The target is an HMA domain-containing protein from Edaphobacter.

Target sequence: MIRRTFLQLLTLAGAGSLTTGCTEAKAQTITYKIKGFSCVTCAAGLDVMLRRNKGILRSHSTYPEATTTIEYEPKVITPATIQSLIAEMGFTAQQQPPTNS

Starting nanobody, numbered sequentially along the chain: QVQLVESGGGLVQPGGSLRLSCAASGFTDDNYVMGWFRQDPGKEREFVAALFWVGNLTAYADSVKGRFTISRDNAKNTLYLQMNNPKPEDTAVYYCARTKGKPINLREEYFDYWGQGTQVTVSS

A model of the two together, with the target as the first chain:
């Protein structure tokens, strides 16, 4: 029996087949209360800017309610980074309870 | 060297029109907000209108909605404020302003670059 064949099959099966496709279905949702919105255009502008960042899949901001709900990939970007991005844009984000955790 | 230069101010009759221009030079960043503020002597500057570079979004103060239009000409690096149907309360010094980098907040402390101002006077 060729022992190398089993080792090669194990290596190929472990290296390339299913892990990349199956793990991408784990996006998370987080909601922030936003301080500093002054108009509906500020809310729309935040969504546009956030969506330009790797790992942010969707962003939906509302005014005057001043909330932003973000769908993101936790392996790519973290809530702490998202809050820092919002701070760089001139707003302050306070985490709200997630709606689907 | 970064610079904002306003022009086009002057005397205008109520119900007329005037177009302000703001020539921008020396900027290299591509995420910014440009806008117009106005100020009466002894008062804080008041937000008038802004153009968000990303998404080409516009915002207006309630007092000017439907009368003023903000626009830009990218080839000339110039921001415009078209002032239609001006009223005496629109009389002010108008300033062009621009954020540095990423801020998209419309409060004046987020605008790092300012022009010298141009006077608009709405007569009668």
């Amino acid at each position: 029996m060729i022992r190398r064949t089993f080792l090669q099959l194990l290596t190929l099966a472990g290296a390339g087949s299913l892990t990349t496709g199956c793990t991408e279905a784990k996006a998370q949702t987080i909601t922030y209360k936003i301080k500093g919105f002054s108009c509906v255009t500020c809310a729309a502008g935040l969504d546009v800017m956030l969506r330009r960042n790797k790992g942010i899949l969707r962003s939906h901001s509302t005014y005057p309610e001043a909330t932003t709900t973000i769908e993101y990939e936790p392996k790519v970007i973290t809530p702490a980074t998202i809050q820092s991005l919002i701070a760089e844009m001139g707003f302050t984000a306070q985490q709200q309870p997630p709606t689907n955790s | 060297q970064v610079q904002l230069v306003e022009s086009g101010g002057g005397l205008v009759q109520p119900g007329g029109s005037l177009r302000l221009s703001c020539a921008a030079s020396g900027f290299t960043d591509d995420n910014y907000v440009m806008g117009w503020f106005r100020q009466d002597p002894g008062k804080e500057r008041e937000f008038v209108a802004a153009l968000f570079w990303v998404g080409n979004l516009t915002a207006y103060a309630d007092s000017v909605k439907g009368r003023f239009t903000i626009s830009r000409d990218n080839a000339k690096n110039t921001l415009y404020l078209q002032m239609n149907n001006p009223k005496p309360e629109d009389t002010a010094v108008y300033y062009c302003a621009r954020t540095k980098g990423k801020p998209i907040n419309l409060r004046e402390e987020y605008f790092d670059y300012w022009g010298q101002g141009t006077q608009v006077t709405v007569s009668s």

None of these binders has been made or tested, and every structure and binding effect is a computed prediction.

## Variant 1

Q: The starting nanobody is our template, the running best against which a variant is judged. Its Leu57, in CDR2, packs against target Ala44. Would you expect p.Leu57Ile to help it engage the target?

A: No, it should hinder engagement greatly. The variant has no reliably predicted pose. Isoleucine is just as hydrophobic but branches closer to the backbone, so shape may matter here.

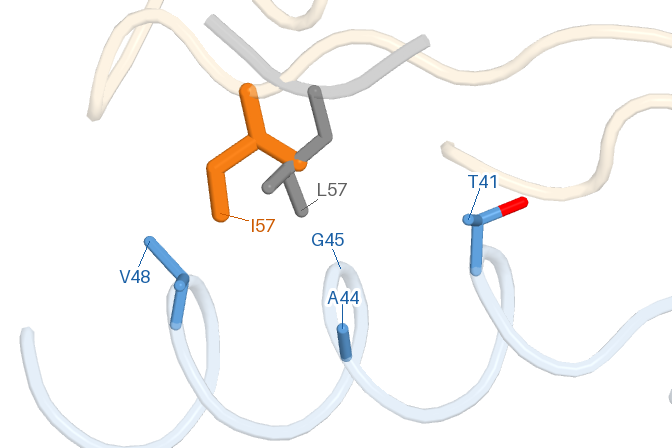
The p.Leu57Ile replacement near target Thr41, Ala44, Gly45 and Val48, with the old side chain gray, the new one orange and target residues blue. Each close-up shows one of several predicted models, with close polar atoms joined by dashes; the text goes by what most predictions agree on, which may be fewer bonds.

## Variant 2

Q: Binder Asn105, in CDR3, hydrogen-bonds to the backbone of target Met89 and Gly90 and rests against Gly90 and Phe91. Is p.Asn105Glu predicted to be affinity-enhancing, affinity-reducing or neutral?

A: Strongly affinity-reducing, by prediction, and its placement is uncertain. Glutamate is longer, charged and unable to donate a side-chain hydrogen bond, which probably suits this stretch of backbone poorly.

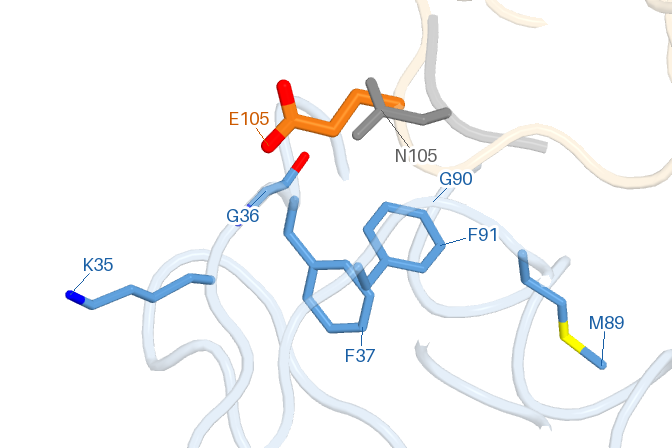
The p.Asn105Glu variant overlaid on the template's pose, near target Gly36, Met89, Gly90 and Phe91.

## Variant 3

Q: Binder Asn105 both bonds and packs along target Met89 to Phe91. Is predicted binding preserved in p.Asn105Ile?

A: No, it is predicted to fall, and no dependable pose emerges. Isoleucine is uncharged but also lacks the amide, suggesting that packing alone cannot do asparagine's job.

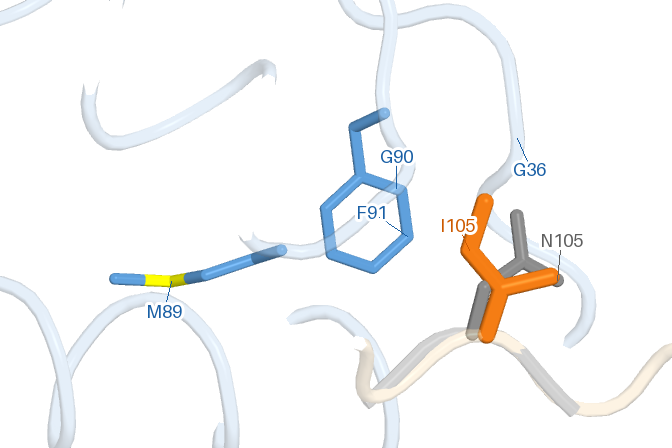
The p.Asn105Ile replacement beside target Gly36, Met89, Gly90 and Phe91.

## Variant 4

Q: Return to binder Leu57, which lies against target Ala44. How would you categorise the predicted effect of p.Leu57Tyr on affinity?

A: It is expected to reduce affinity. With the pose unsettled, we can only guess that a broad ring fits this helical surface less well than leucine.

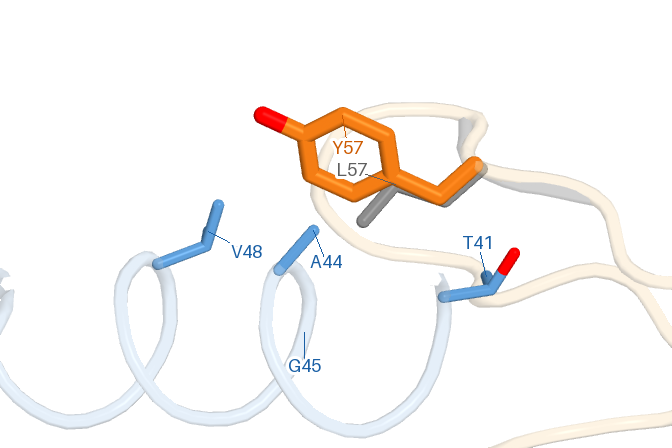
The p.Leu57Tyr replacement near target Thr41, Ala44, Gly45 and Val48.

## Variant 5

Q: Binder Tyr110, in CDR3, packs on target Gly90 and hydrogen-bonds to its backbone. Would you expect p.Tyr110Ile to help engagement?

A: No, it should hinder it. Ile110 keeps no steady contact with the target, probably because it lacks both tyrosine's reach and its hydroxyl.

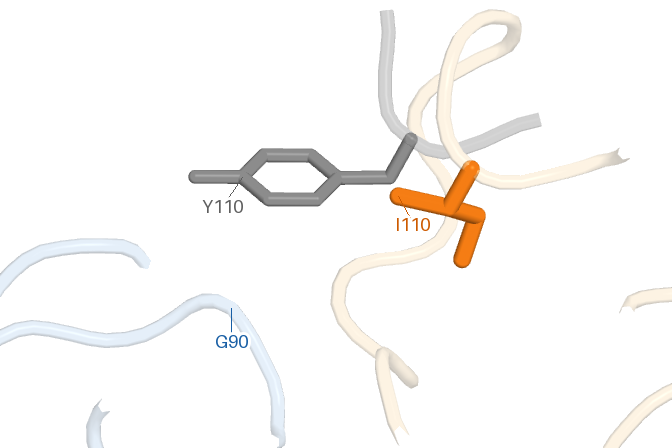
The p.Tyr110Ile replacement with target Gly90.

## Variant 6

Q: Binder Asp30, in CDR1, makes no lasting contact with the target. Would you classify p.Asp30Ile as enhancing, reducing or neutral for predicted affinity?

A: Affinity-enhancing, in the prediction, so it becomes the template. Ile30 makes no lasting contact either, leaving the gain unexplained by the interface. Removing a charge or altering the loop's shape could act indirectly.

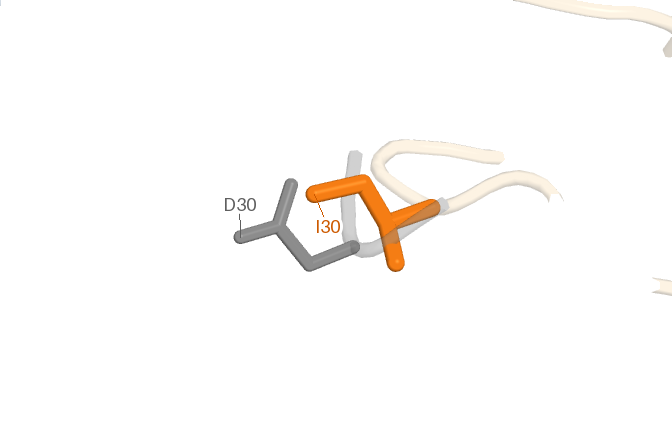
The p.Asp30Ile replacement, with no target residue near enough to draw.

## Variant 7

Q: Binder Phe52, in CDR2, packs against target Thr41. Is predicted binding preserved in p.Phe52Leu?

A: Preserved and improved, as modelled, and the template now carries it alongside Ile30. Leu52 only grazes target Gly45, so added contact is not the explanation. A smaller hydrophobic side chain may let its neighbours settle against the helix.

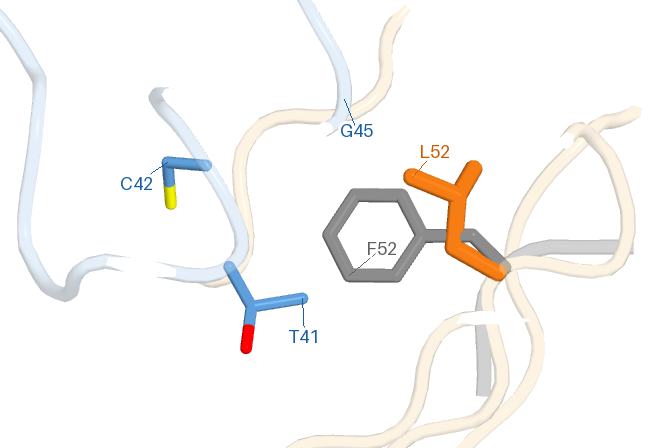
The p.Phe52Leu replacement near target Thr41, Cys42 and Gly45.

## Variant 8

Q: Binder Tyr110 still packs on target Gly90 and bonds to its backbone. Does p.Tyr110Thr enhance predicted affinity, reduce it or leave it alone?

A: It reduces predicted affinity. Like isoleucine, threonine loses steady contact with the target. It has a hydroxyl, but presumably on too short a side chain to reach.

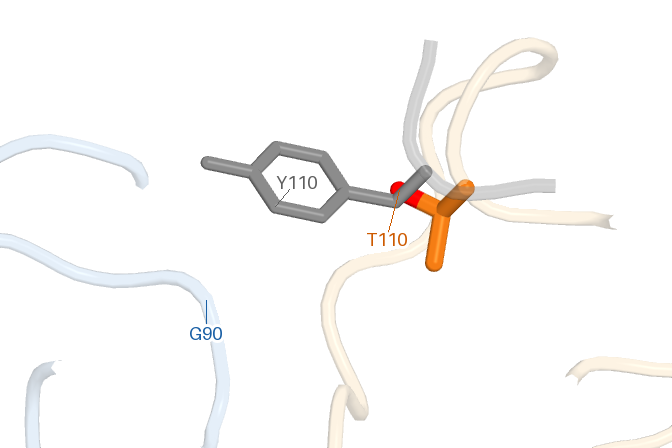
The p.Tyr110Thr replacement with target Gly90.

## Variant 9

Q: In this template, binder Asn105 hydrogen-bonds to the backbone of target Gly36 and Gly90 and packs against Gly90 and Phe91. Would you expect p.Asn105Asp to help?

A: No, it should hinder engagement severely, and no trustworthy pose is found. Aspartate nearly matches asparagine's shape but offers a negative charge where backbone carbonyls likely need a donor. All three replacements here lose the amide, and the two acidic ones fare worst.

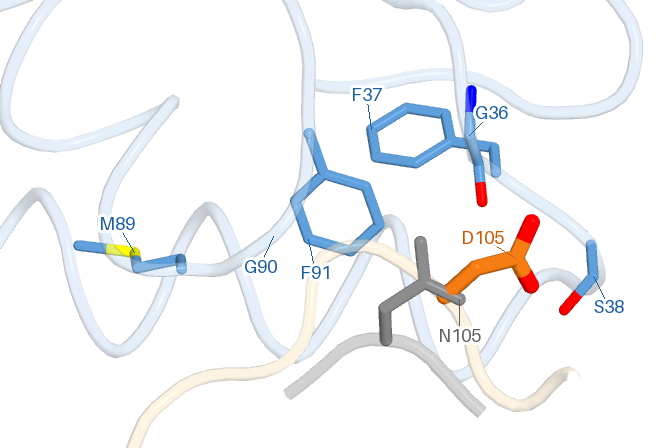
The p.Asn105Asp variant overlaid on the template's pose, near target Gly36, Ser38, Gly90 and Phe91.

## Variant 10

Q: Binder Pro103, in CDR3, lightly brushes target Glu88, Met89 and Gly90. How would you classify p.Pro103Val for predicted affinity?

A: It is predicted to enhance affinity and joins Ile30 and Leu52 in the template. Val103 itself only brushes target Glu88 and Met89, but binder Ile104 gains packing against Met89. Releasing proline's backbone constraint may let this neighbour sit closer.

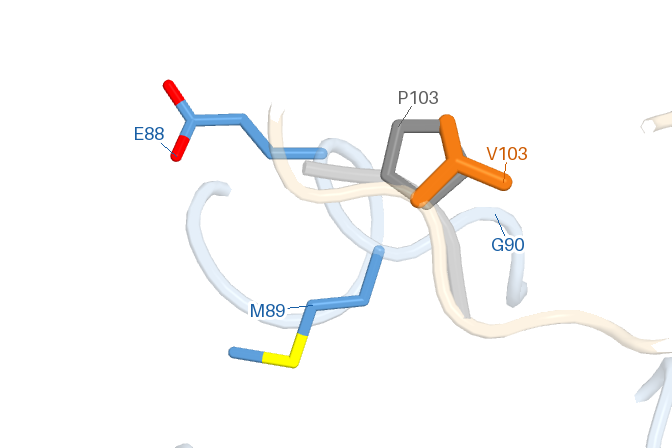
The p.Pro103Val replacement beside target Glu88, Met89 and Gly90.

## Variant 11

Q: Binder Leu57 still rests on target Ala44. Is predicted binding preserved when p.Leu57Tyr is made in the present template?

A: No, it is again predicted to weaken. This time the ring can be placed, against target Ala44, Gly45 and Val48. Touching more residues does not ensure a better fit, and the contacts alone do not explain the loss.

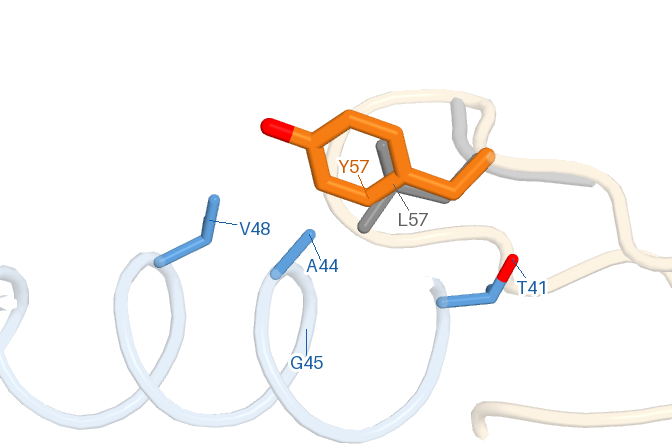
The p.Leu57Tyr replacement with target Thr41, Ala44, Gly45 and Val48.

## Variant 12

Q: Binder Tyr32, in CDR1, packs against target Met49 in this template. How would you categorise the predicted effect of p.Tyr32Phe?

A: Affinity-reducing, according to the prediction. Phe32 has no steady target contact. Only the hydroxyl is gone, so that group may touch the target itself or help position the ring.

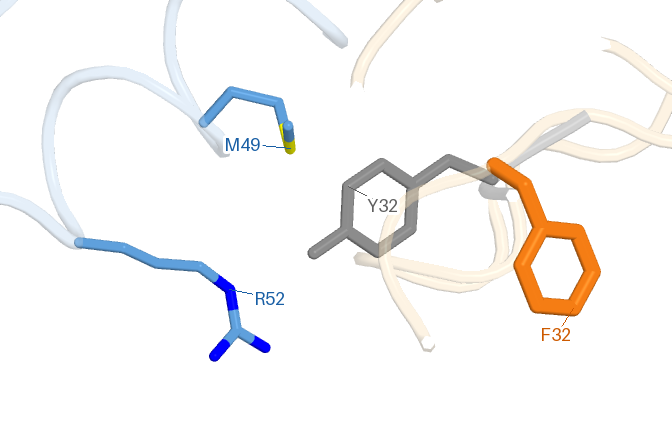
The p.Tyr32Phe replacement near target Met49 and Arg52.

## Variant 13

Q: Consider binder Leu57 and its contact with target Ala44. Would you expect p.Leu57His to help engagement?

A: No, it should hinder it, although His57 still packs on Ala44. A polar ring may be a poorer partner for that methyl group. With isoleucine and tyrosine also falling short, leucine's particular nonpolar shape seems preferred.

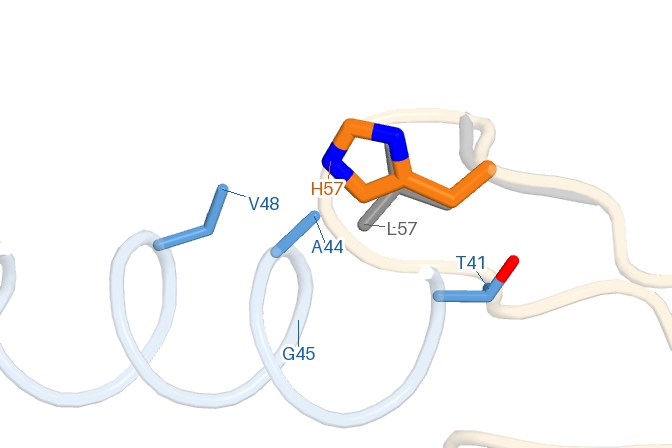
The p.Leu57His replacement near target Thr41, Ala44, Gly45 and Val48.

## Variant 14

Q: Binder Gly55, in CDR2, just grazes target Val48. Is p.Gly55Tyr predicted to be affinity-enhancing, affinity-reducing or neutral?

A: About neutral, as computed, so the template keeps glycine. Tyr55 packs on target Val48 and Met49, but binder Val54 loses its packing on target Met49, and binder Ile104 its packing on target Met89. The salt bridge from binder Lys102 to target Glu88 also goes. Gains and losses appear to cancel.

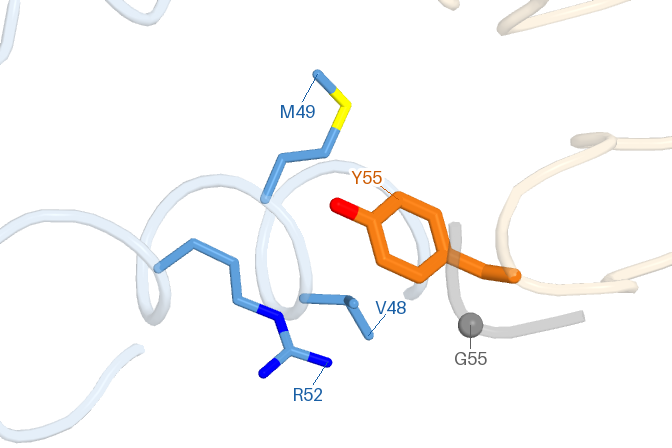
The p.Gly55Tyr replacement near target Val48, Met49 and Arg52.

## Variant 15

Q: Binder Thr58, in CDR2, hydrogen-bonds through its backbone to target Thr41. Is predicted binding preserved in p.Thr58Ser?

A: Yes, it is expected to be essentially preserved, and the template is unchanged. Ser58 makes the same bond, which presumably has no need of threonine's methyl group.

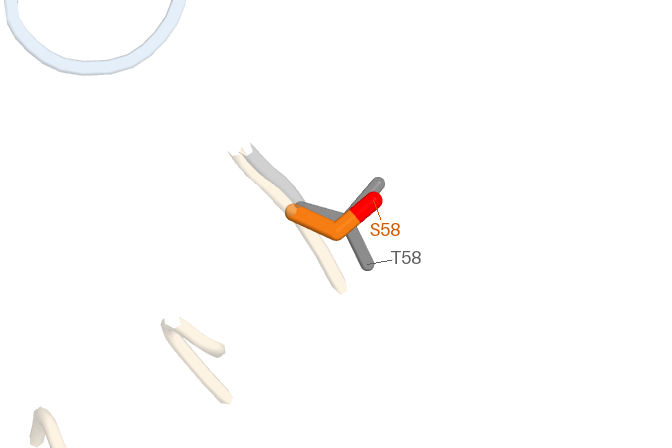
The p.Thr58Ser replacement, with no target residue near enough to draw.

## Variant 16

Q: Binder Ala59, in CDR2, packs against target Thr41. Which way, if any, does p.Ala59Pro move predicted affinity?

A: Predicted affinity drops sharply. Pro59 still packs on Thr41, but the backbone bond from binder Thr58 to that residue is lost. Proline's ring probably crowds or distorts this close approach.

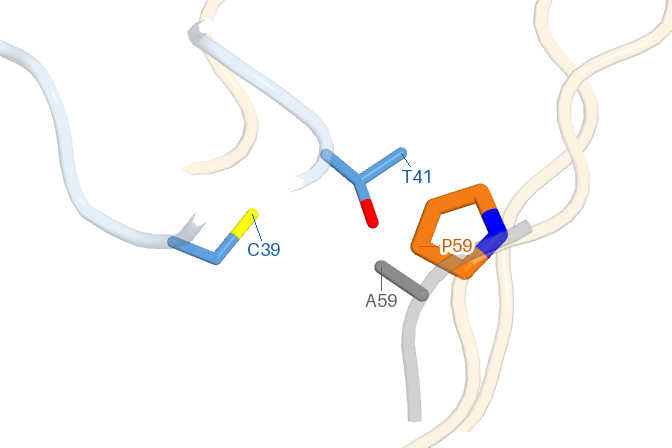
The p.Ala59Pro replacement beside target Cys39 and Thr41.

## Variant 17

Q: Binder Ala59 offers target Thr41 a single methyl group. Would you expect p.Ala59Phe to help engagement?

A: No, it should hinder it greatly. Phe59 packs on target Cys39, Thr41 and Cys42, yet binder Thr58 again loses its backbone bond. Both replacements suggest that anything bulkier than alanine risks displacing the binder's backbone from the target.

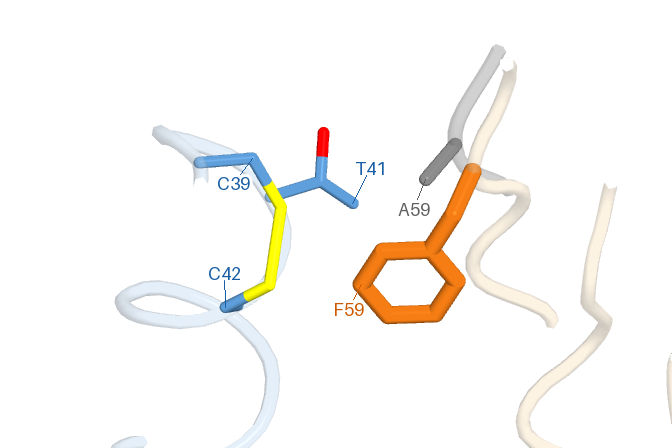
The p.Ala59Phe replacement beside target Cys39, Thr41 and Cys42.

## Variant 18

Q: Binder Lys102, in CDR3, forms a salt bridge with target Glu88. How would you classify p.Lys102Arg for predicted affinity?

A: Roughly neutral in the prediction, so lysine stays. Arg102 keeps the salt bridge, suggesting that either long, positive side chain serves.

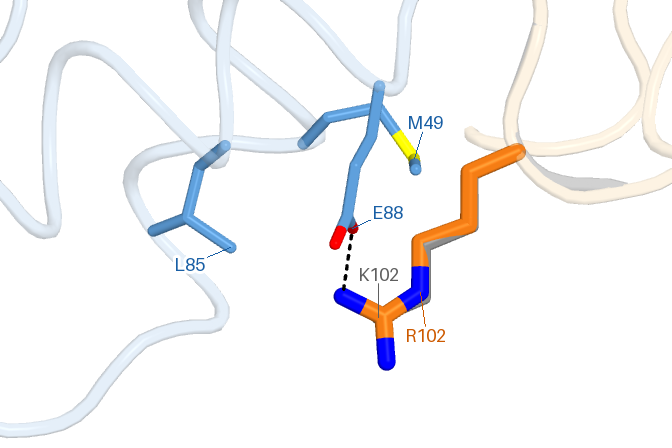
The p.Lys102Arg replacement near target Met49, Leu85 and Glu88.

## Variant 19

Q: Binder Ile104, in CDR3, packs among target Gly45, Leu46, Met49, Met89 and Phe91, with a backbone-to-backbone hydrogen bond to Met89. Is predicted binding preserved in p.Ile104Trp?

A: No, it is predicted to fall steeply, and the variant cannot be placed with confidence. Tryptophan is likely too large for the hydrophobic pocket that isoleucine occupies.

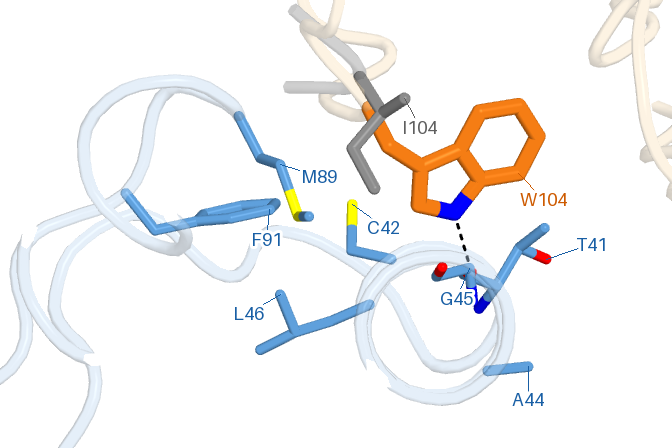
The p.Ile104Trp replacement among target Gly45, Leu46, Met89 and Phe91.

## What the predictions favor

The best design overall is p.Asp30Ile/p.Phe52Leu/p.Pro103Val. It is predicted to bind far better than the starting nanobody, with a confidently modelled interface.

Final sequence: QVQLVESGGGLVQPGGSLRLSCAASGFTDINYVMGWFRQDPGKEREFVAALLWVGNLTAYADSVKGRFTISRDNAKNTLYLQMNNPKPEDTAVYYCARTKGKVINLREEYFDYWGQGTQVTVSS

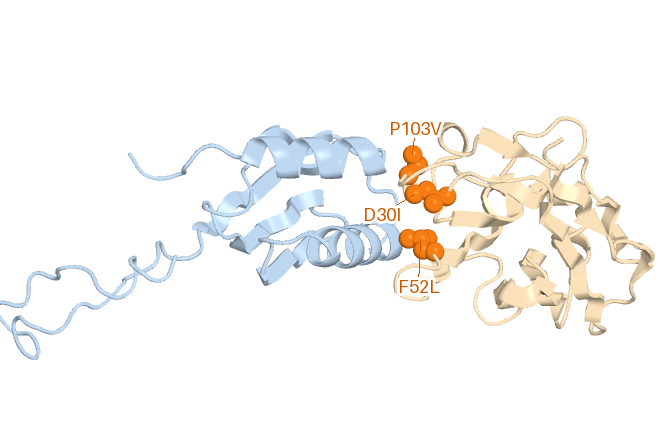
The final complex, with the target pale blue, the binder pale orange and the side chains that differ from the start as orange spheres.

In CDR3, the predictions favor a medium-sized hydrophobic Ile104 in the target's pocket, the amide of Asn105 along the backbone at target Gly90, and the long reach of Tyr110 to that same glycine. Binder position 102 can meet target Glu88 with lysine or arginine. Binder Leu106 packs on target Cys42, though it was never varied.

Along the target's helix, they favor binder Leu57 against Ala44, and binder Tyr32 against Met49, which binder Val54 also covers. Target Thr41 is best met by a small Ala59 and the backbone of binder residue 58, whether threonine or serine. Binder Leu52 also packs on that threonine in the final model.

The predicted gains come from aliphatic side chains at binder positions 30, 52 and 103, which themselves touch the target modestly or not at all. The predictions argue against acids or loss of the amide at 105, short side chains at 110, loss of the hydroxyl at 32, isoleucine or rings at 57, and added bulk at 59 or 104, especially where it costs a backbone hydrogen bond.